Our target is the endonuclease domain of the replication-associated protein (Rep) of human associated cyclovirus 1, a CRESS-DNA virus.

Target sequence: NSTVRRFCFTWNNYTELNYALCQEFIKKYCKYGIVGKELAPTTNTPHLQGFCNLQKPMRFSTIKKRLDNGIHIEKSMGSDTQNQTYCSKSGEFFEAGDP

Starting minibinder: SPLKNVIRFLEMMPSSADIDRVAGLSAEAGDHADKGDIRGAIRVTKKAIRVLRKYIKRVSPRDREYKRLLRIALKELEKIKKQLEAQ

In silico complex, binder last:
Amino acid sequence: NSTVRRFCFTWNNYTELNYALCQEFIKKYCKYGIVGKELAPTTNTPHLQGFCNLQKPMRFSTIKKRLDNGIHIEKSMGSDTQNQTYCSKSGEFFEAGDP
Amino acid sequence: SPLKNVIRFLEMMPSSADIDRVAGLSAEAGDHADKGDIRGAIRVTKKAIRVLRKYIKRVSPRDREYKRLLRIALKELEKIKKQLEAQ
């Protein structure tokens, strides 16, 4: 159960509460974070696409406990700016902090 | 679990006895649902809704963002209640 400082996540079939929770998580724990509302290109499934650059590293299990056990999390290899571009592409997103 | 997500969201809110009570009732509703006691889960979810509605009325109108966040939690609890009733 490894730790991570910078991660991407997806949350399928989200509710407005799930989106608000991501925003509060970003405000509380991230140096920079962003979460956008998207539709999957093949299935048209609504999902949140997010990126967090945390103030302090967290274990994947801790992230899932604070957000949801069902989210997909991956360690991010891209820059904050690359993830900013990727997560904001739909035009409906929340971000906080400095890339 | 939708009820667990409500609890997680409420835990991000400023500390208050009212928020703690709504979170506790949400956890109790989840326990009922986990045991298959759907009628118990509905009953406790309704109680959580009533407590949260009363609290929202007592929060100052000047705290617009806080009230907005609380209303998001309220709408989710109402949705959960409807989902439980449909089972």
């Amino acid at each position: 159960n490894s730790t991570v400082r910078r991660f991407c996540f997806t949350w399928n079939n989200y509710t407005e509460l799930n989106y608000a929770l991501c925003q509060e998580f970003i405000k509380k724990y991230c140096k920079y974070g962003i979460v956008g509302k998207e539709l999957a290109p093949t299935t048209n499934t609504p999902h949140l696409q997010g990126f967090c650059n945390l103030q302090k590293p967290m274990r994947f299990s801790t992230i899932k406990k604070r957000l949801d056990n069902g989210i997909h999390i991956e360690k991010s290899m891209g820059s904050d700016t690359q993830n900013q571009t990727y997560c904001s592409k739909s035009g409906e997103f929340f971000e906080a902090g400095d890339p | 679990s939708p009820l667990k997500n409500v609890i997680r969201f409420l835990e991000m809110m400023p500390s208050s006895a009212d928020i703690d009570r709504v979170a506790g009732l949400s956890a109790e509703a989840g326990d009922h649902a986990d045991k298959g006691d759907i009628r118990g889960a509905i009953r406790v979810t309704k109680k959580a809704i009533r407590v949260l509605r009363k609290y929202i009325k007592r929060v100052s109108p000047r705290d617009r963002e806080y009230k907005r966040l609380l209303r998001i939690a309220l709408k989710e609890l109402e949705k959960i209640k409807k989902q439980l009733e449909a089972q």

Every structure and binding effect here was computed from predicted complexes, and none was measured.

## Design 1: M12L

We began in the binder's first helix, where M12 lay against the target's L21, E24, F25 and Y29. M12L was predicted to enhance affinity and became the incumbent. Leucine kept E24, reached target K28 and gave up the rest. Perhaps a less flexible hydrophobic side chain cost less to hold in place.

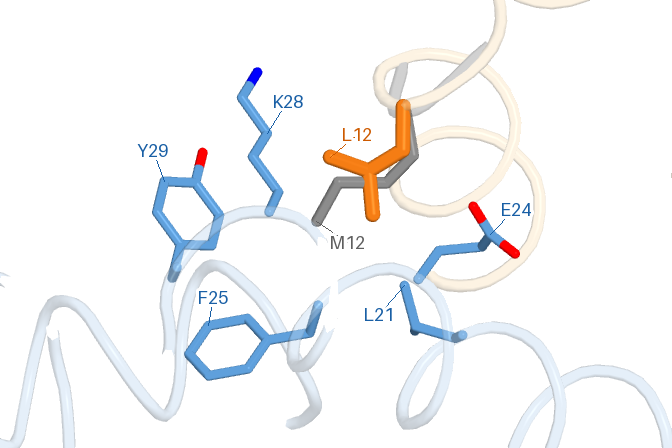
M12L, with the old side chain gray, the new one orange, and target L21, E24, F25, K28 and Y29 blue. Each close-up shows one of several predicted models, with close polar atoms joined by dashes; the discussion ignores those that don't recur across predictions.

## Design 2: R8W and F9L

In the same helix, R8 touched target L21 and R66, hydrogen-bonded to the K65 and L67 backbone, and formed a salt bridge with D68. Binder F9 covered target L17, A20, L21 and E24. Together, R8W and F9L severely impaired predicted binding. Leucine kept phenylalanine's partners, whereas tryptophan lost L67 and D68. That made R8W the likelier cause, though it was never tested alone.

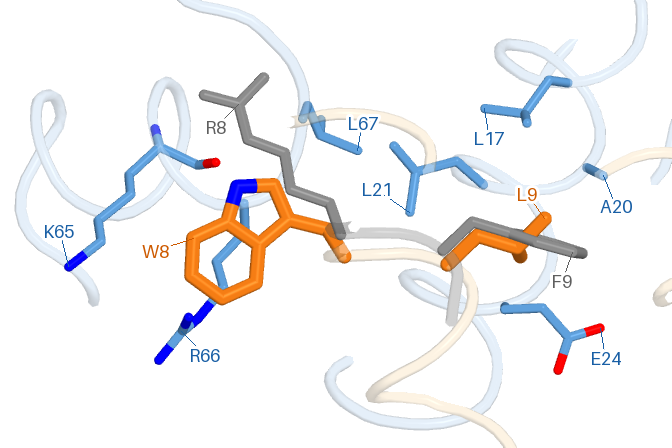
R8W and F9L with target L17, A20, L21, E24 and K65 through L67.

## Design 3: R8Q and E76L

Next, R8Q replaced that same arginine, while E76L changed a fourth-helix glutamate resting on target T15 and L17. The computed verdict was a large loss. The binder could not be placed reliably, so no contacts could tell us which substitution was responsible.

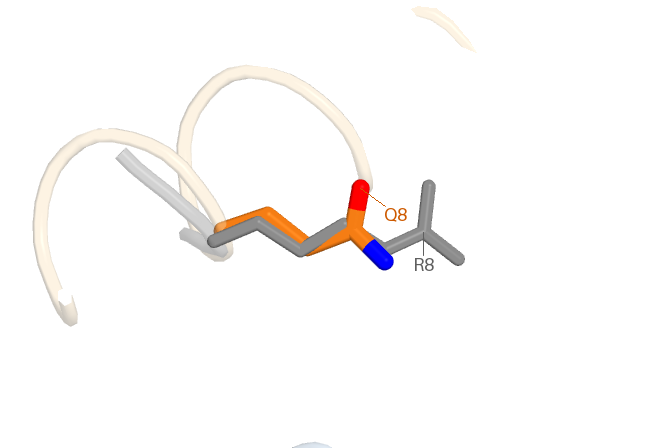
R8Q, with the old binder laid onto the new pose and no target residue near enough to draw.

## Design 4: K4Q and K79R

K4, in helix 1, had no lasting target contact, and K79, in helix 4, only grazed target T15. With K4Q and K79R, modelled association was slightly favored over the incumbent, and both were carried forward. Q4 stayed free, while R79 settled against T15. Arginine's longer reach may have helped, but the two substitutions were not separated.

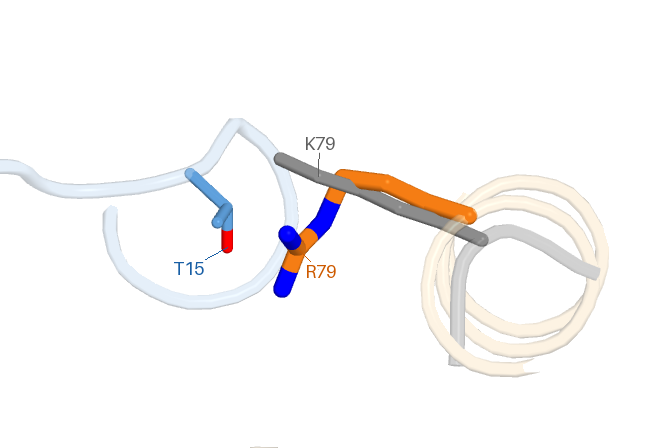
K79R beside target T15.

## Design 5: L12N

In this incumbent, binder L12 leaned on target E24 alone. The predicted effect of L12N was strongly detrimental. Asparagine still met E24, but binder N5 slipped off target W11, and R8 lost its packing against target R66 and L67. A small polar amide probably suited this largely hydrophobic patch poorly.

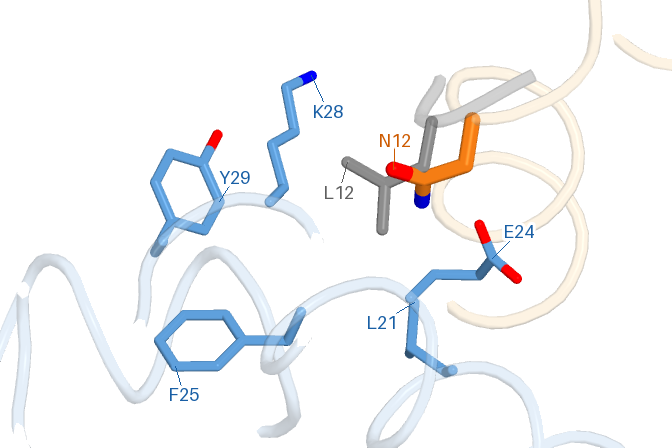
L12N among target L21, E24, F25, K28 and Y29.

## Design 6: R8N

Back at position 8, arginine still held the target's K65 and L67 backbone and the charge of D68. According to the prediction, R8N made the binder better at holding the target, and it joined the incumbent.

The salt bridge was gone, but N8 touched target L21 and R66 and hydrogen-bonded to the K65 and R66 backbone. Binder N5 also gained hydrogen bonds to target N18 and the L67 backbone. The shorter side chain may have let both asparagines fit around the end of this target helix, where backbone groups are typically available.

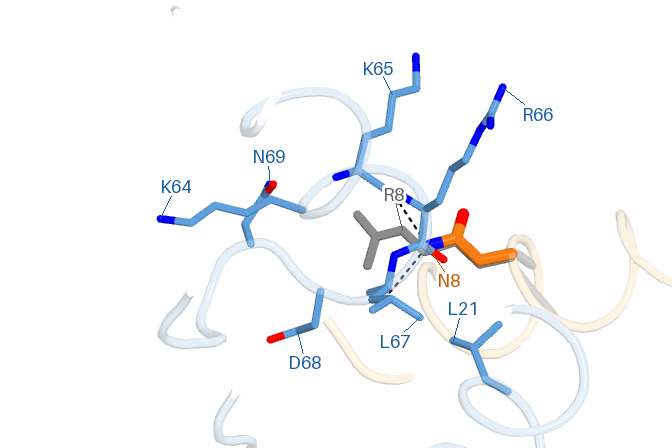
R8N with target L21 and the stretch from K64 to N69.

## Design 7: M13K

M13, in the loop after the binder's first helix, rested against target E24. M13K was predicted to reduce affinity. Yet lysine kept that contact and added a salt bridge to E24. The new pairing may not have repaid the cost of stripping water from the charges.

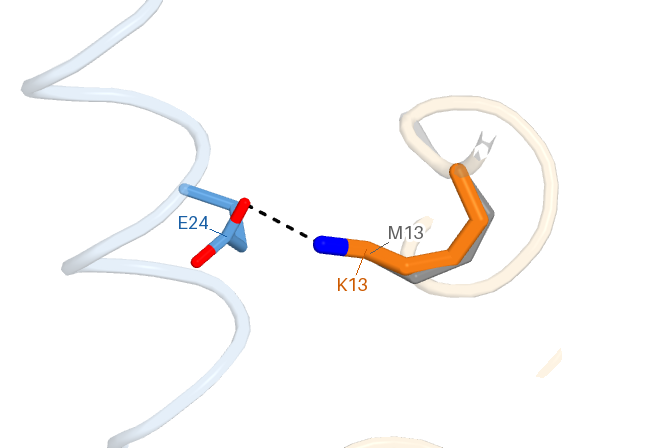
M13K beside target E24.

## Design 8: E76N

E76N removed the charge from the helix 4 residue lying on target T15 and L17. It hardly moved predicted binding, so the incumbent stayed. Asparagine kept L17 and hydrogen-bonded to T15, suggesting that a neutral polar group served about as well as an acid.

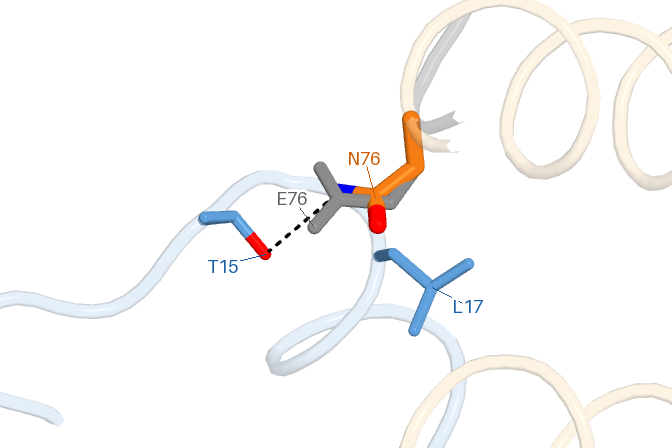
E76N with target T15 and L17.

## Design 9: V6Y

V6, in helix 1, just brushed target L17. For V6Y, the computed verdict was a loss. Tyrosine gained no firmer contact, while binder N5 lost its bonds to target N18 and L67, and binder E76 left target T15. The bulky ring may have disturbed how the binder sat.

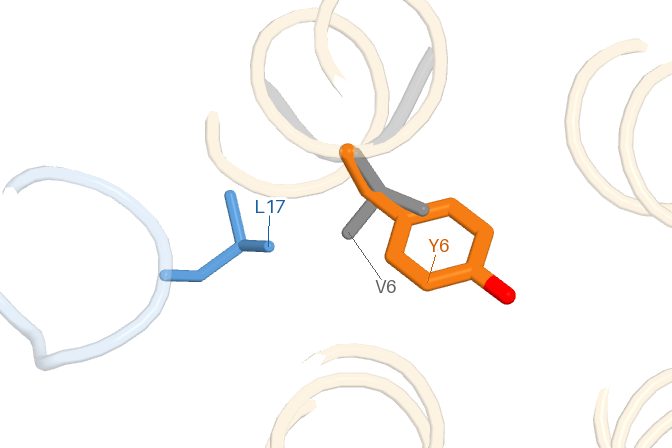
V6Y near target L17.

## Design 10: A73I

A73 skimmed the same target L17 from helix 4. With A73I, modelled association was disfavored relative to the incumbent. Isoleucine did press against L17, but binder N8 lost its bond to the target's R66 backbone, and M13 left target E24. The added bulk seemed to buy local packing at the expense of the wider fit.

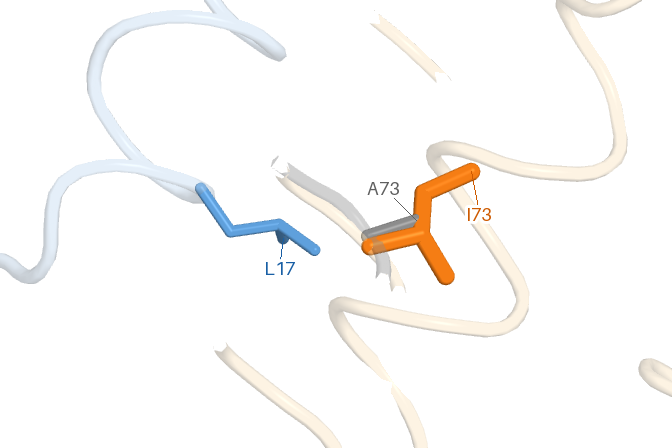
A73I near target L17.

## Design 11: M13I and G40S

M13I changed the loop residue touching target E24, and G40S a helix 3 residue with no stable target contact. Their predicted effect was neutral, and neither was kept. Neither new residue engaged the target steadily, but binder F9 reached target E24, L12 reached target F25, and E76 hydrogen-bonded to target T15. Those gains may have offset the lost methionine contact.

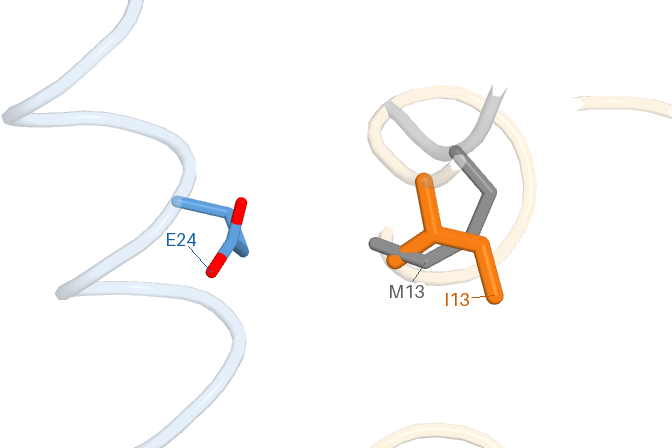
M13I with target E24.

## Design 12: D20E and A27K

Binder D20 and A27, in helix 2, had no regular partner on the target. According to the prediction, D20E and A27K left the binder about as good at holding the target, and the incumbent stood. The replacements found no partners either, which probably explained the indifference.

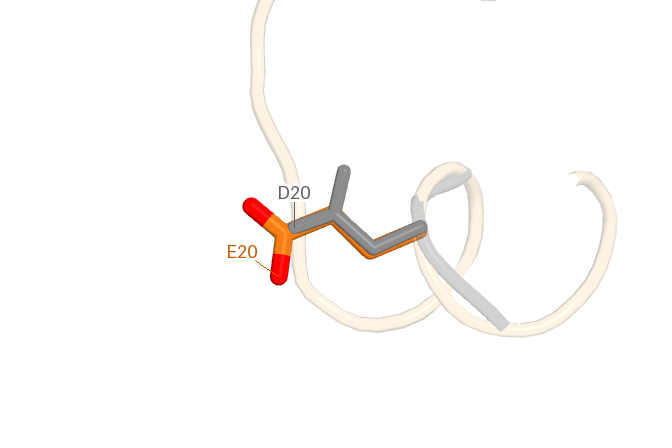
D20E, with no target residue close enough to show.

## Design 13: N5R and L12V

In helix 1, N5 lay against target W11 and hydrogen-bonded to N18, D68 and the L67 backbone, while L12 touched target E24. N5R with L12V was predicted to reduce affinity sharply. Arginine formed a salt bridge with D68 but lost asparagine's other partners, and binder N8 came away from target L21 and R66. Valine still touched E24. The disrupted polar network was a plausible cause, though valine may have contributed.

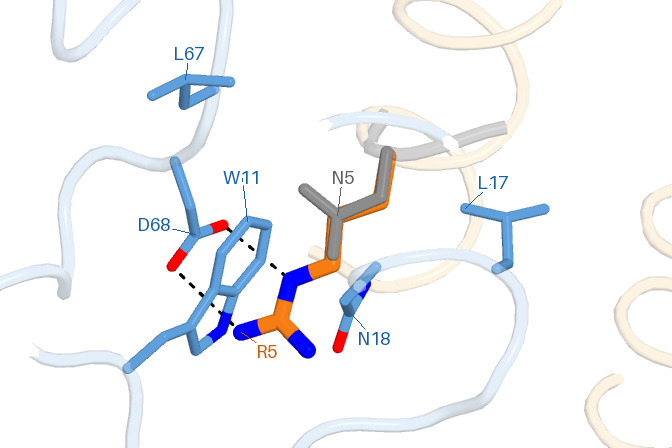
N5R among target W11, L17, N18, L67 and D68.

## Design 14: F9V

F9V shrank the helix 1 side chain spanning target L17, A20 and L21. It left predicted binding about where it was and was not adopted. Valine lost A20 but kept both leucines, so hydrophobic contact with them may have mattered more than an aromatic ring.

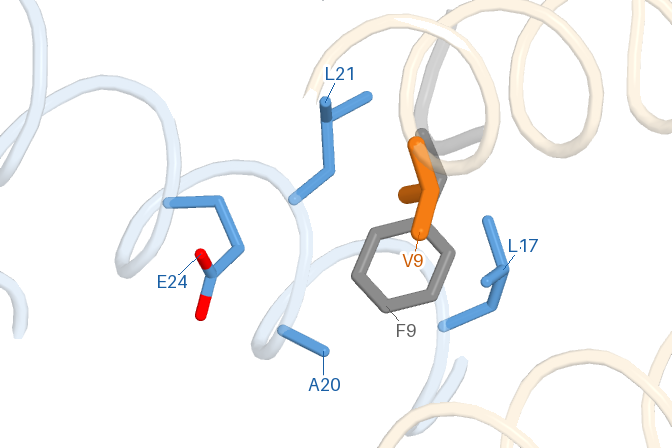
F9V with target L17, A20, L21 and E24.

## Design 15: L12Q

We returned to binder L12, still against target E24. On L12Q, the computed verdict was a loss. Glutamine preserved that contact, but binder M13 lost its own with E24, and N8 lost its bond to the target's R66 backbone. As with asparagine, a polar amide appeared to be a poor stand-in for leucine.

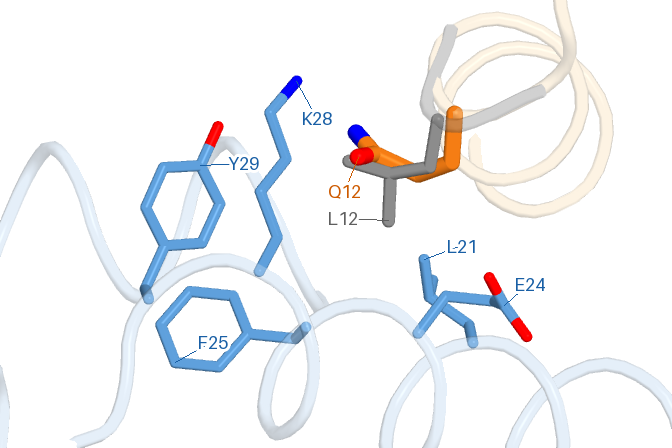
L12Q among target L21, E24, F25, K28 and Y29.

## Design 16: M13R

M13R replaced the loop methionine beside target E24. Modelled association was slightly disfavored relative to the incumbent. Arginine formed a salt bridge with E24 but also approached the positive charge of target K27. Repulsion, along with the dehydration cost suggested for lysine, may have outweighed the attraction.

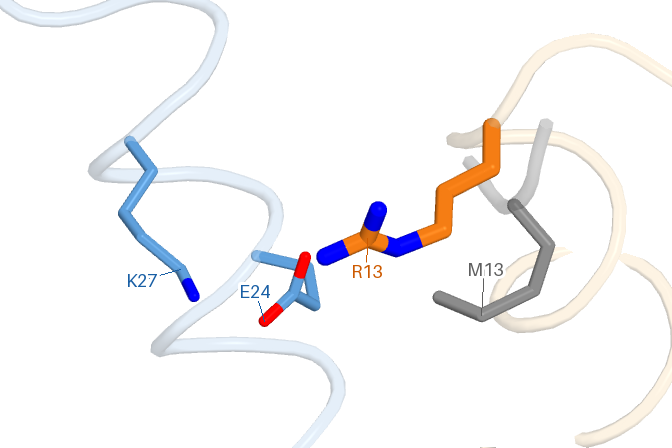
M13R with target E24 and K27.

## Design 17: I7V and R50K

Binder I7, in helix 1, and R50, in helix 3, made no persistent target contact. The predicted effect of I7V and R50K was neutral, and neither was retained. Both substitutions were conservative and made no lasting contact, so there was probably little for the target to sense.

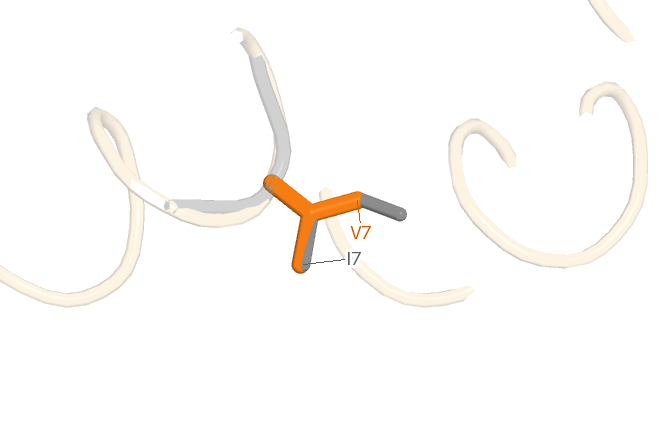
I7V, with no target residue within drawing distance.

## The overall best

Design 6, carrying K4Q, R8N, M12L and K79R, finished as the incumbent. It was predicted to bind far better than the start, with a confidently modelled interface.

Final sequence: SPLQNVINFLELMPSSADIDRVAGLSAEAGDHADKGDIRGAIRVTKKAIRVLRKYIKRVSPRDREYKRLLRIALKELERIKKQLEAQ

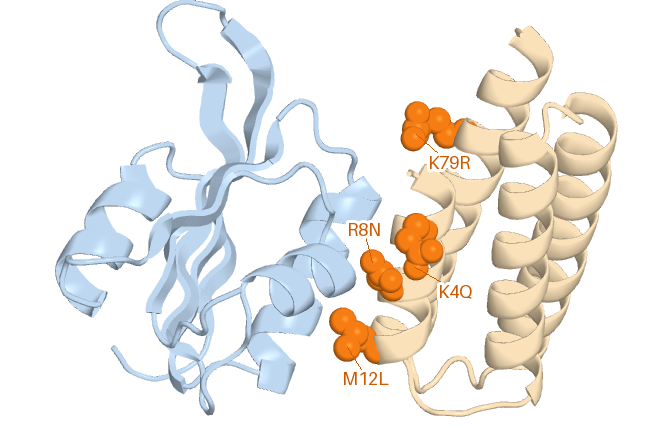
The final complex, with the target pale blue, the binder pale orange, and the side chains changed by K4Q, R8N, M12L and K79R as orange spheres.

So what does this target want? The predictions favored short hydrogen-bonding side chains at binder positions 5 and 8, where asparagines engaged target N18, D68 and the backbone from K65 to L67. Further along helix 1, they favored hydrophobic residues facing the target helix that carries L17, L21 and E24: phenylalanine or valine at 9, and leucine at 12. At 13, they preferred methionine to a positive charge.

The binder's fourth helix completed the interface, with L69 on target E24 and I72 on target L17 and A20, though neither was varied. Position 76 accepted glutamate or asparagine, and arginine at 79 came with a slight predicted gain alongside K4Q.

The predictions argued against polar amides at 12 and against extra bulk at 6 and 73. They also gave no reason to chase salt bridges: every design that added one to target E24 or D68 fared worse, and removing the one at position 8 helped when asparagine took its place.